# Fitting an antibody to a greasy terminus and a basic face

This site poses a mixed chemical problem. The target, a DUF3634 family protein from Luteolibacter, offers a largely hydrophobic N-terminal segment beside a surface rich in arginine and histidine. A binder must cover the first without burying the charges of the second unpaired.

Target sequence: MLWFLKLTSALVLVIREGRLEVAKGNLPAHSRRAVEELLAGASVRDATLHTDGSGRIHFSRQVPRDLHQRLRNVLAST

Starting antibody Fv: VH: EVQLQQSGPELVKPGASVKISCKASGYTSTNNTFNWMKQSPEKSLEWIGEIYLNTGKTTDNQKFKAKATLTVDKSSSTAYMQLKSLTSEDSAVYYCARDDSPYWGQGTSVTVSS VL: DIVLTQSPASLAVSLGQRATISCRASESVDYDGFSTLQWYQQKPGQPPKVLIYAGSKLFSGVPARFSGSGSGTDFSLNIHPVEEDDIAMYFCQQAFSNPATFGGGTKLEIK

Predicted structure:
């Protein structure tokens, strides 16, 4: 799944075993904390989020749809 | 930019093993995967698996799980693939690629001759 | 496994004309509007190189005469105008699920 995401994205976030990793790009500490809280509240264990060339955020299927806009809002303020 | 240099051609007998290397140089980071591909003489491409440089964790194509073993040396930014119990069906060119580079390694030809 | 079926297997195109190569996936390779579909060019004796990523996005340094379109299960690579340097094999590749898979390839020739 991650193949080529780092090639084409400004930001790549990976959740592994419930832990957030910034695989590419920068995420300020307050934004990191907010993302971690949203995903932990939904018990997301493994997932991927990434930006495309237009800045739009894409979510892997493990991220519940009802979190998408909240995550967009957190990441847009970076 | 990342450049990938693979080890040289291998001519081996059936039943033997080979270990192919792929060294990354240039601008690199540690949170990257190496991917391995097989290209058969008829030009078909198959993904073998990926390995994380910083942890050594793998994701394998089940088809190749018994055939290929992936390892890394983090300090040298080098990935390895060992192919075992070689048969003529393993004769191919093997490529490596990283998730942060559009450029594949130059390829390693493996020829299994009886 | 997601099967990628390329067509045609071979095509011959006159210089300056349009070449169209199709890639059909056995199931969608998109998530959240993002296509995990790449196109590669491979010239004899060389490794493949990326032309198109995310279904339609041109990789840096690739001539604008290459373009990709499509989404979901149906994708196309277009080359217009075809030049002699475009004689090569072309592959599609999906990275949606394990294992990543490739199309069978399309050979482009100049007639």
């Amino acid at each position: 799944m991650l193949w080529f995401l780092k090639l084409t994205s400004a930001l790549v976030l990976v959740i592994r075993e419930g832990r957030l990793e910034v695989a590419k790009g920068n995420l300020p500490a307050h934004s990191r904390r907010a993302v971690e809280e949203l995903l932990a509240g939904a018990s997301v264990r493994d997932a991927t989020l990434h930006t495309d060339g237009s800045g739009r955020i894409h979510f892997s299927r493990q991220v519940p749809r009802d979190l998408h806009q909240r995550l967009r809002n957190v990441l847009a303020s970076t | 930019e990342v450049q990938l240099q693979q080890s040289g051609p291998e001519l081996v007998k059936p039943g033997a093993s080979v270990k192919i290397s792929c060294k990354a140089s240039g601008y690199t980071s540690t949170n990257n995967t190496f991917n391995w591909m097989k290209q058969s003489p008829e030009k078909s491409l198959e993904w073998i698996g990926e390995i994380y440089l910083n942890t050594g964790k793998t994701t394998d194509n089940q088809k190749f799980k018994a055939k290929a073993t992936l390892t890394v040396d983090k300090s040298s930014s080098t990935a390895y693939m060992q192919l075992k119990s070689l048969t003529s069906e393993d004769s191919a060119v093997y490529y490596c690629a990283r998730d942060d580079s559009p450029y594949w390694g130059q390829g390693t030809s493996v020829t299994v001759s009886s | 496994d997601i099967v990628l079926t390329q067509s045609p297997a071979s095509l011959a195109v006159s210089l300056g004309q349009r070449a169209t190569i199709s890639c059909r996936a056995s199931e969608s390779v998109d998530y959240d509007g993002f296509s995990t579909l790449q196109w590669y060019q491979q010239k004899p004796g060389q490794p493949p190189k990326v032309l198109i990523y995310a279904g339609s996005k041109l990789f840096s340094g690739v001539p604008a005469r290459f373009s990709g379109s499509g989404s979901g299960t149906d994708f196309s690579l277009n080359i217009h105008p075809v030049e002699e340097d475009d004689i090569a094999m072309y592959f599609c590749q999906q990275a949606f699920s394990n294992p990543a898979t490739f199309g069978g390839g399309t050979k482009l020739e100049i007639k």

Every structure and binding effect described here is predicted by computation, not measured. Numbering is sequential along each chain. Binder residues are marked VH or VL, and unmarked residues belong to the target. Each variant is compared with the parent sequence, the best design up to that point.

## Around the N-terminal helix

What follows from VH Asp99Glu with VH Ser101Phe? In CDR-H3, the aspartate lies against Trp3 and forms a salt bridge with Lys6, while the serine grazes Leu7. The variant scores below its parent and yields no reliable pose. Both side chains grow, so crowding is a possible cause.

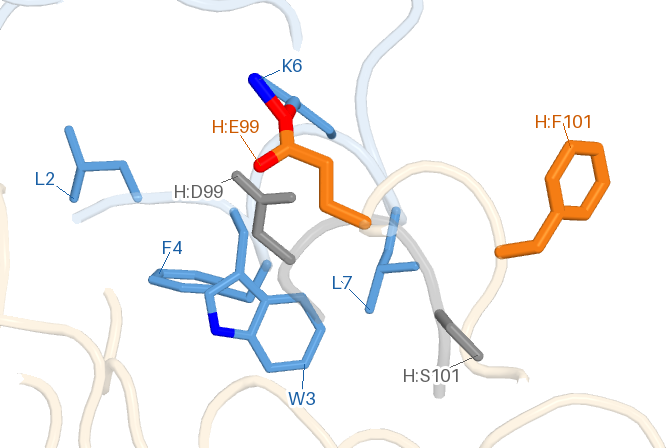
VH Asp99Glu and VH Ser101Phe near Trp3, Lys6 and Leu7, with old side chains gray, new ones orange and target residues blue. Throughout, dashed lines are the polar contacts of just the one model drawn; only those that persist from model to model count as bonds in the text.

How do VH Pro102Phe and VL Phe59Tyr fare, given that both original residues rest on Leu7? Predicted affinity falls, and the binder cannot be placed with confidence. Losing proline may loosen CDR-H3, or the added hydroxyl may suit leucine poorly.

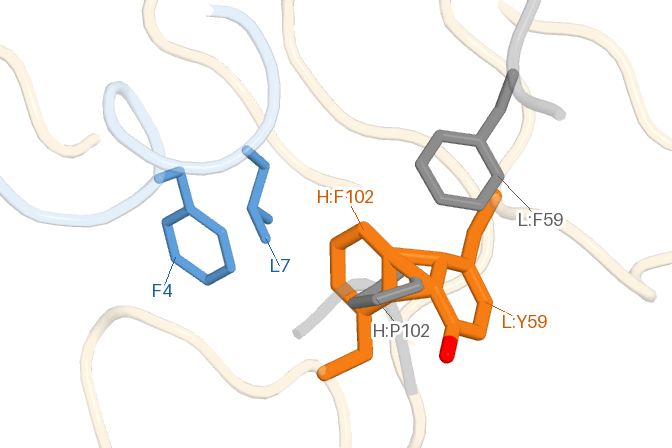
VH Pro102Phe and VL Phe59Tyr beside Phe4 and Leu7.

What about VL Gly33Leu with VL Phe59Val? The CDR-L1 glycine has no lasting contact, and the phenylalanine covers Leu7. The pair is expected to hurt. No dependable pose emerges, but valine has less reach, and the loop may need glycine's flexibility.

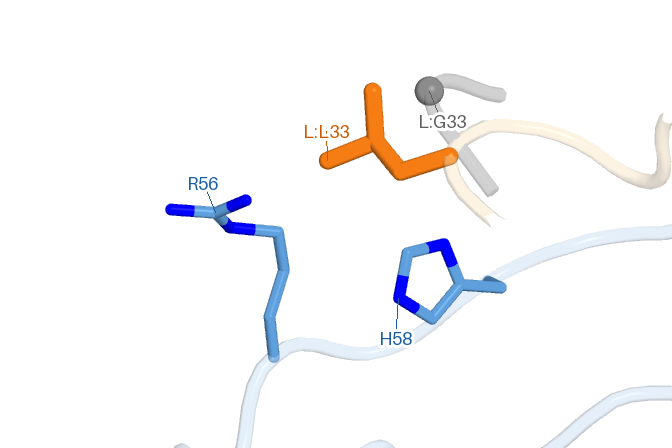
VL Gly33Leu near Arg56 and His58.

What happens when VH Pro102Gln, at the Leu7 contact, joins VL Phe96Leu, where the CDR-L3 ring only brushes Met1? This variant is inferior by the score, its placement uncertain. Both proline replacements accompany a decline, suggesting that the rigid ring matters, though neither is tested alone.

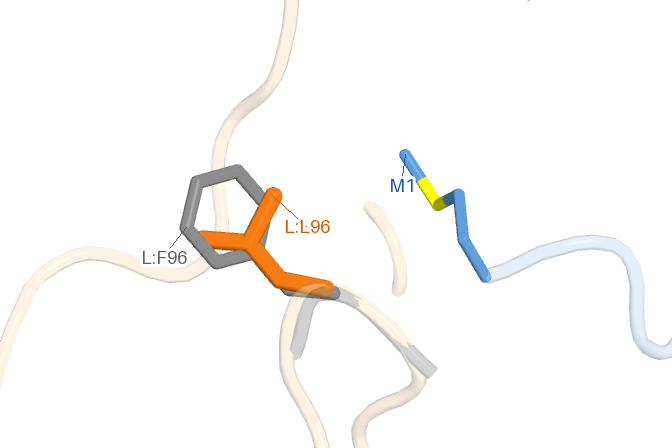
VL Phe96Leu near Met1, overlaid on the parent's pose.

## CDR-L1 and the histidine face

What does VL Thr36Trp do at a position with no steady target contact? It is predicted to improve binding and enters the parent sequence. The indole lies against Phe4, Leu5 and His50, while VL Tyr31 gains contacts with Arg61, His68 and the Val63 backbone. The large ring probably fills space that threonine leaves empty.

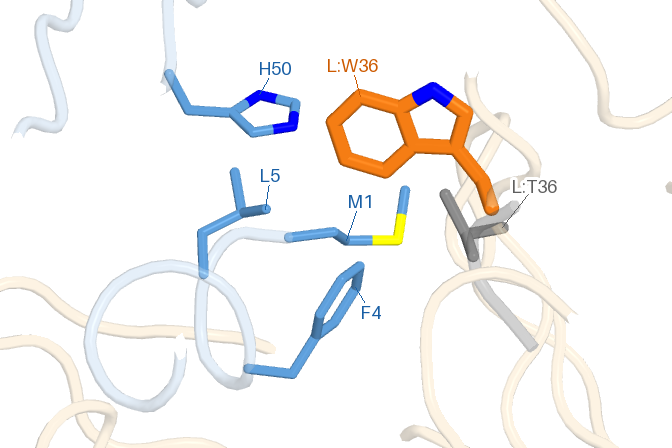
VL Thr36Trp among Met1, Phe4, Leu5 and His50.

How does VL Asp30Ser with VL Phe34Tyr compare? The aspartate makes no consistent contact, and the phenylalanine sits against His50 and His58. The variant scores above its parent, and both changes are kept. Tyrosine touches the same histidines and serine stays free, so the contacts leave the gain unexplained.

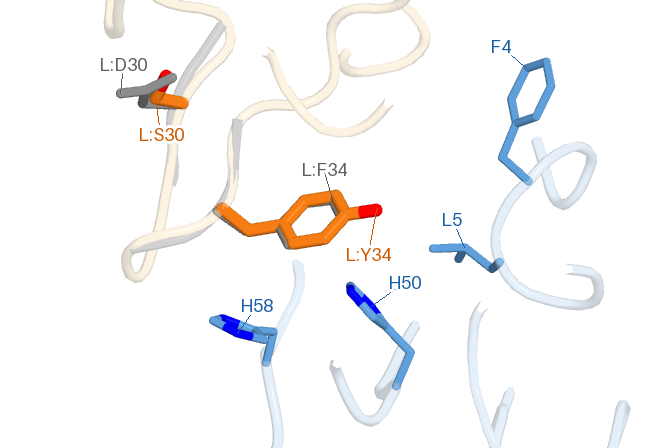
VL Phe34Tyr and VL Asp30Ser, with Leu5, His50 and His58.

What comes of VL Asp32Thr with VL Tyr34Asp? The original aspartate pairs with Arg56 and Arg72 and makes backbone-mediated hydrogen bonds with His58 and Phe59; the tyrosine covers His50 and His58. Predicted affinity drops. Threonine touches Arg65 instead, and the new aspartate hydrogen-bonds to His58 but leaves His50. Lost ring packing or lost polar anchoring could be responsible.

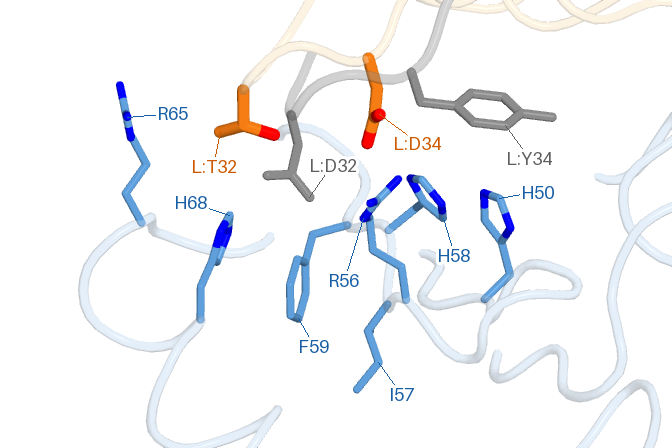
VL Asp32Thr and VL Tyr34Asp near His50, Arg56, His58 and Arg65.

And VL Asp32Glu, at that same polar anchor, together with VH Tyr52Ser, where the CDR-H2 ring leans on Arg16? The combination is predicted to impair binding. Serine loses touch with the target, while glutamate turns to Arg65 and His68, abandoning the earlier hydrogen bonds. Keeping the charge does not seem to preserve the geometry.

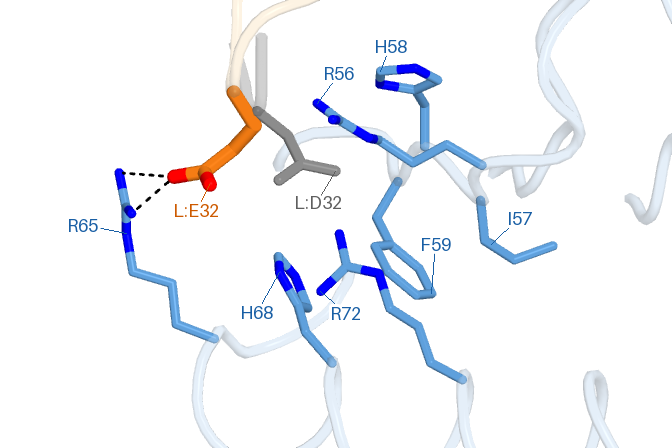
VL Asp32Glu among Arg56, His58, Arg65, His68 and Arg72.

What is the effect of VH Asn35Arg with VL Tyr34Asn? The original residues contact Trp3 and the His50–His58 pair, respectively. The variant scores far below its parent, with no trustworthy pose. A long cation may fit badly beside Trp3, and the histidines again lose their aromatic partner.

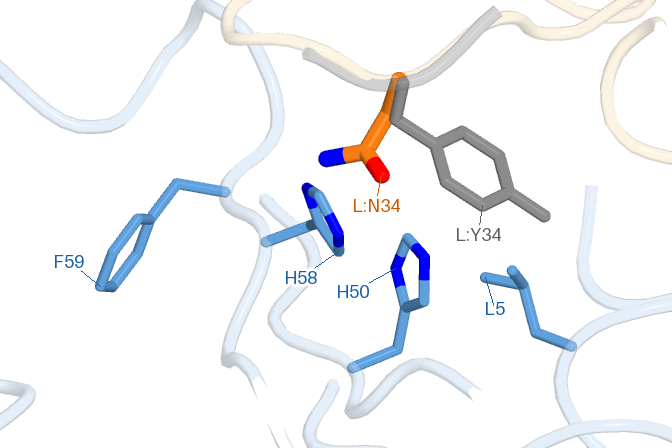
VL Tyr34Asn near His50 and His58, overlaid on the parent's pose.

What does VL Asp32Ser do alone, at the position that pairs with Arg56 and Arg72? Predicted affinity is essentially unchanged, and the parent stays. Serine retains the backbone hydrogen bond to His58 and adds a bond to His68. The salt bridges thus appear replaceable; the His58 backbone bond, lost with threonine and glutamate, may matter more.

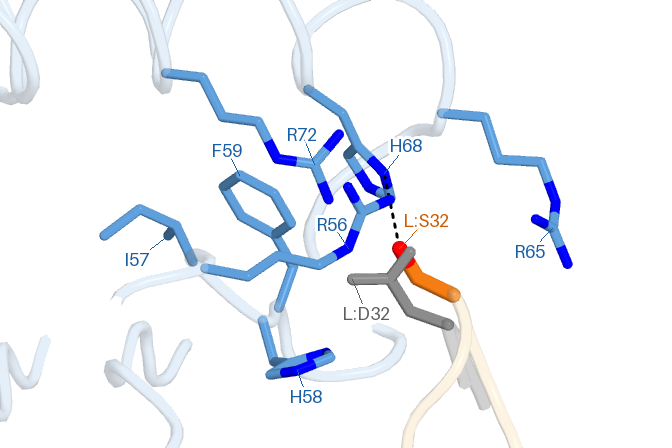
VL Asp32Ser near Arg56, His58, His68 and Arg72.

## Across the VH and VL contacts

How do VH Asn31Glu and VL Tyr31Trp perform? The CDR-H1 asparagine hydrogen-bonds with Lys6, Glu21 and the Val22 backbone; the tyrosine spans Phe59, Ser60, Arg61, Arg65 and His68. Together the changes are expected to hurt. Glutamate keeps the Lys6 bond but sits near Glu21, probably repelling it, while tryptophan retains only Arg61 and Arg65.

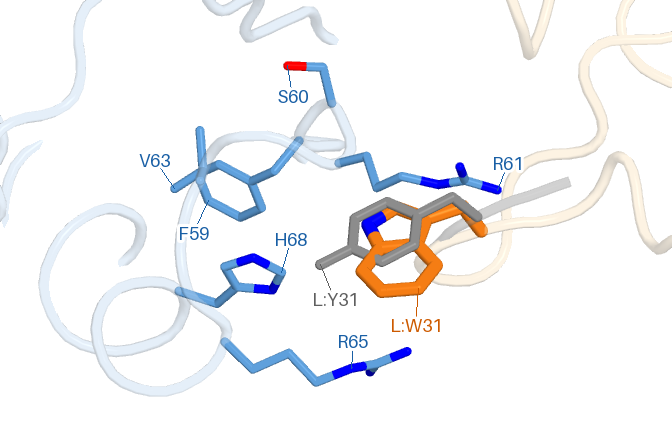
VL Tyr31Trp beside Phe59, Arg61, Arg65 and His68.

What about VH Asp99Tyr, where the aspartate touches Leu2 and Trp3 and pairs with Lys6? Predicted affinity falls sharply, and no convincing pose remains. Tyrosine removes the charge and adds bulk. Since the glutamate variant also scores lower, this spot probably prefers a short acid.

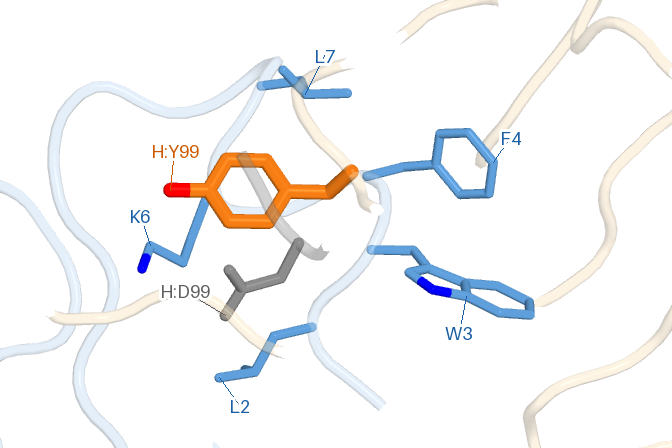
VH Asp99Tyr near Leu2, Trp3 and Lys6, overlaid on the parent's pose.

What results from VH Asn35Glu with VH Ser101Thr, whose original residues contact Trp3 and skim Leu7? The variant scores about level with its parent and is not adopted. The pose shifts: glutamate hydrogen-bonds to the Met1 backbone, and threonine grazes Trp3. VH Glu50 gains a salt bridge with Arg16, but VH Asn31 loses Glu21, so gains and losses may cancel.

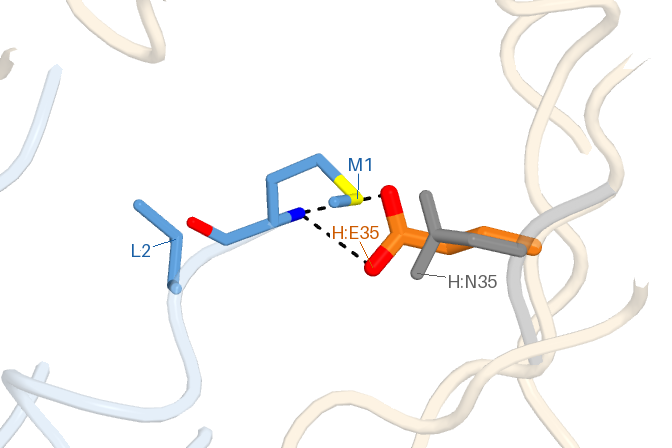
VH Asn35Glu near Met1 and Leu2, with the parent binder overlaid on the new pose.

How does VL Trp36Glu fare, replacing the ring that lies on Leu5 and His50? It is inferior by the score. Glutamate only just reaches Leu5 and no longer meets His50. As with threonine, the likely shortfall is too little hydrophobic surface.

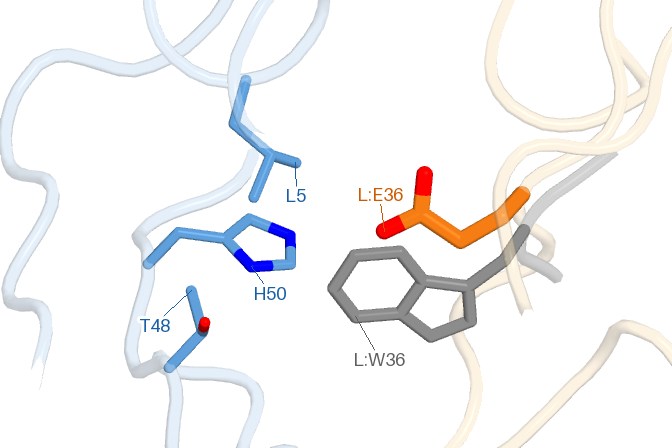
VL Trp36Glu near Leu5, Thr48 and His50.

What do VH Asn31Leu and VH Glu50Gly do? The asparagine bonds with Lys6, Glu21 and Val22, whereas the glutamate lightly touches Met1 and Leu2. The pair is predicted to impair binding severely, leaving the pose unresolved. Leucine's side chain cannot hydrogen-bond, and glycine may leave a cavity; either could contribute.

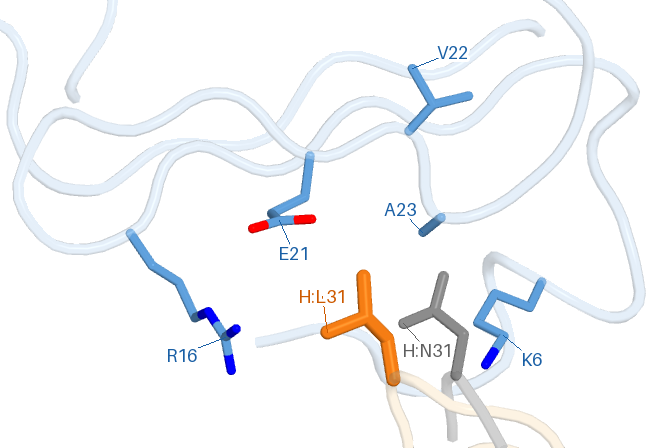
VH Asn31Leu near Lys6, Glu21 and Val22.

What happens with VH Ser101Tyr and VL Tyr31Asn? The serine brushes Leu7, and the original tyrosine spreads from Phe59 to His68. The variant scores below its parent. The new tyrosine still only brushes Leu7, while asparagine trades broad packing for a hydrogen bond to Arg65, probably a poor exchange.

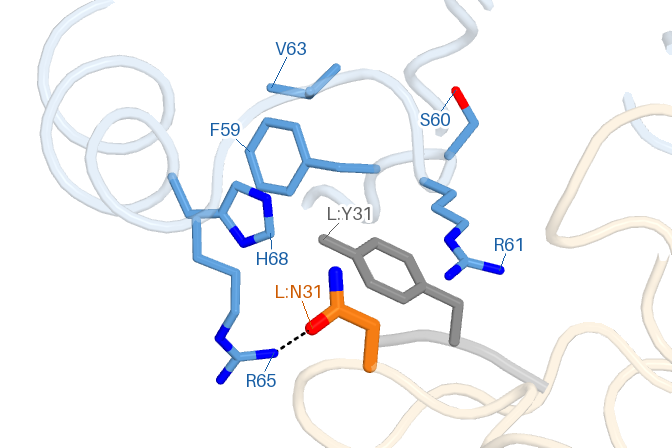
VL Tyr31Asn near Phe59, Arg61, Arg65 and His68.

How do VH Tyr52Arg and VL Phe96Gln compare, when the original rings rest on Arg16 and Arg61, respectively? Predicted affinity rises, and both changes are carried forward. The new arginine stays against Arg16 despite their like charges and forms a salt bridge with Glu21. Glutamine still contacts Arg61, which now also pairs with VL Glu27. These ion pairs plausibly help, though neither change is isolated.

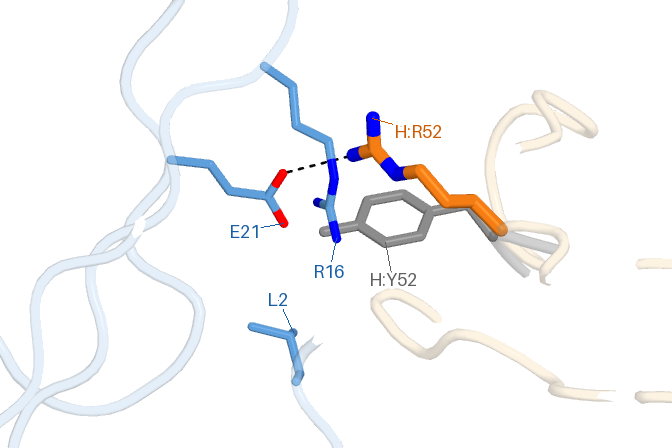
VH Tyr52Arg beside Arg16 and Glu21.

## The assembled interface

The best design combines VH Tyr52Arg with VL Asp30Ser, VL Phe34Tyr, VL Thr36Trp and VL Phe96Gln. It scores far above the starting antibody, and its interface is modelled with moderate confidence.

Final sequence: VH: EVQLQQSGPELVKPGASVKISCKASGYTSTNNTFNWMKQSPEKSLEWIGEIRLNTGKTTDNQKFKAKATLTVDKSSSTAYMQLKSLTSEDSAVYYCARDDSPYWGQGTSVTVSS VL: DIVLTQSPASLAVSLGQRATISCRASESVSYDGYSWLQWYQQKPGQPPKVLIYAGSKLFSGVPARFSGSGSGTDFSLNIHPVEEDDIAMYFCQQAQSNPATFGGGTKLEIK

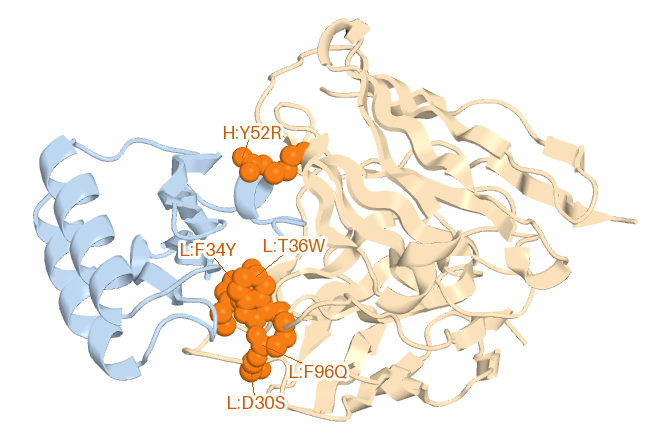
The final complex, with the target pale blue, the binder pale orange and side chains that differ from the start as orange spheres.

## What the target wants

The predictions favor aromatic coverage from CDR-L1: tryptophan at VL 36 against Leu5 and His50, tyrosine at VL 34 over His50 and His58, and tyrosine at VL 31 between Phe59 and His68. VL 32 suits a small polar residue, aspartate or serine, that preserves the backbone bond to His58.

At the N-terminal segment, they favor a short acid at VH 99 for Lys6, with VH Pro102 and VL Phe59 retained against Leu7. Near Glu21, they favor asparagine at VH 31 and arginine at VH 52, the latter tested only alongside glutamine at VL 96.

The modelled results argue against extra bulk in CDR-H3, an acid or leucine at VH 31, arginine at VH 35, and small polar replacements for the CDR-L1 rings. Most of these warnings come from paired changes; the firmest concern VH Asp99 and VL Trp36, each replaced alone.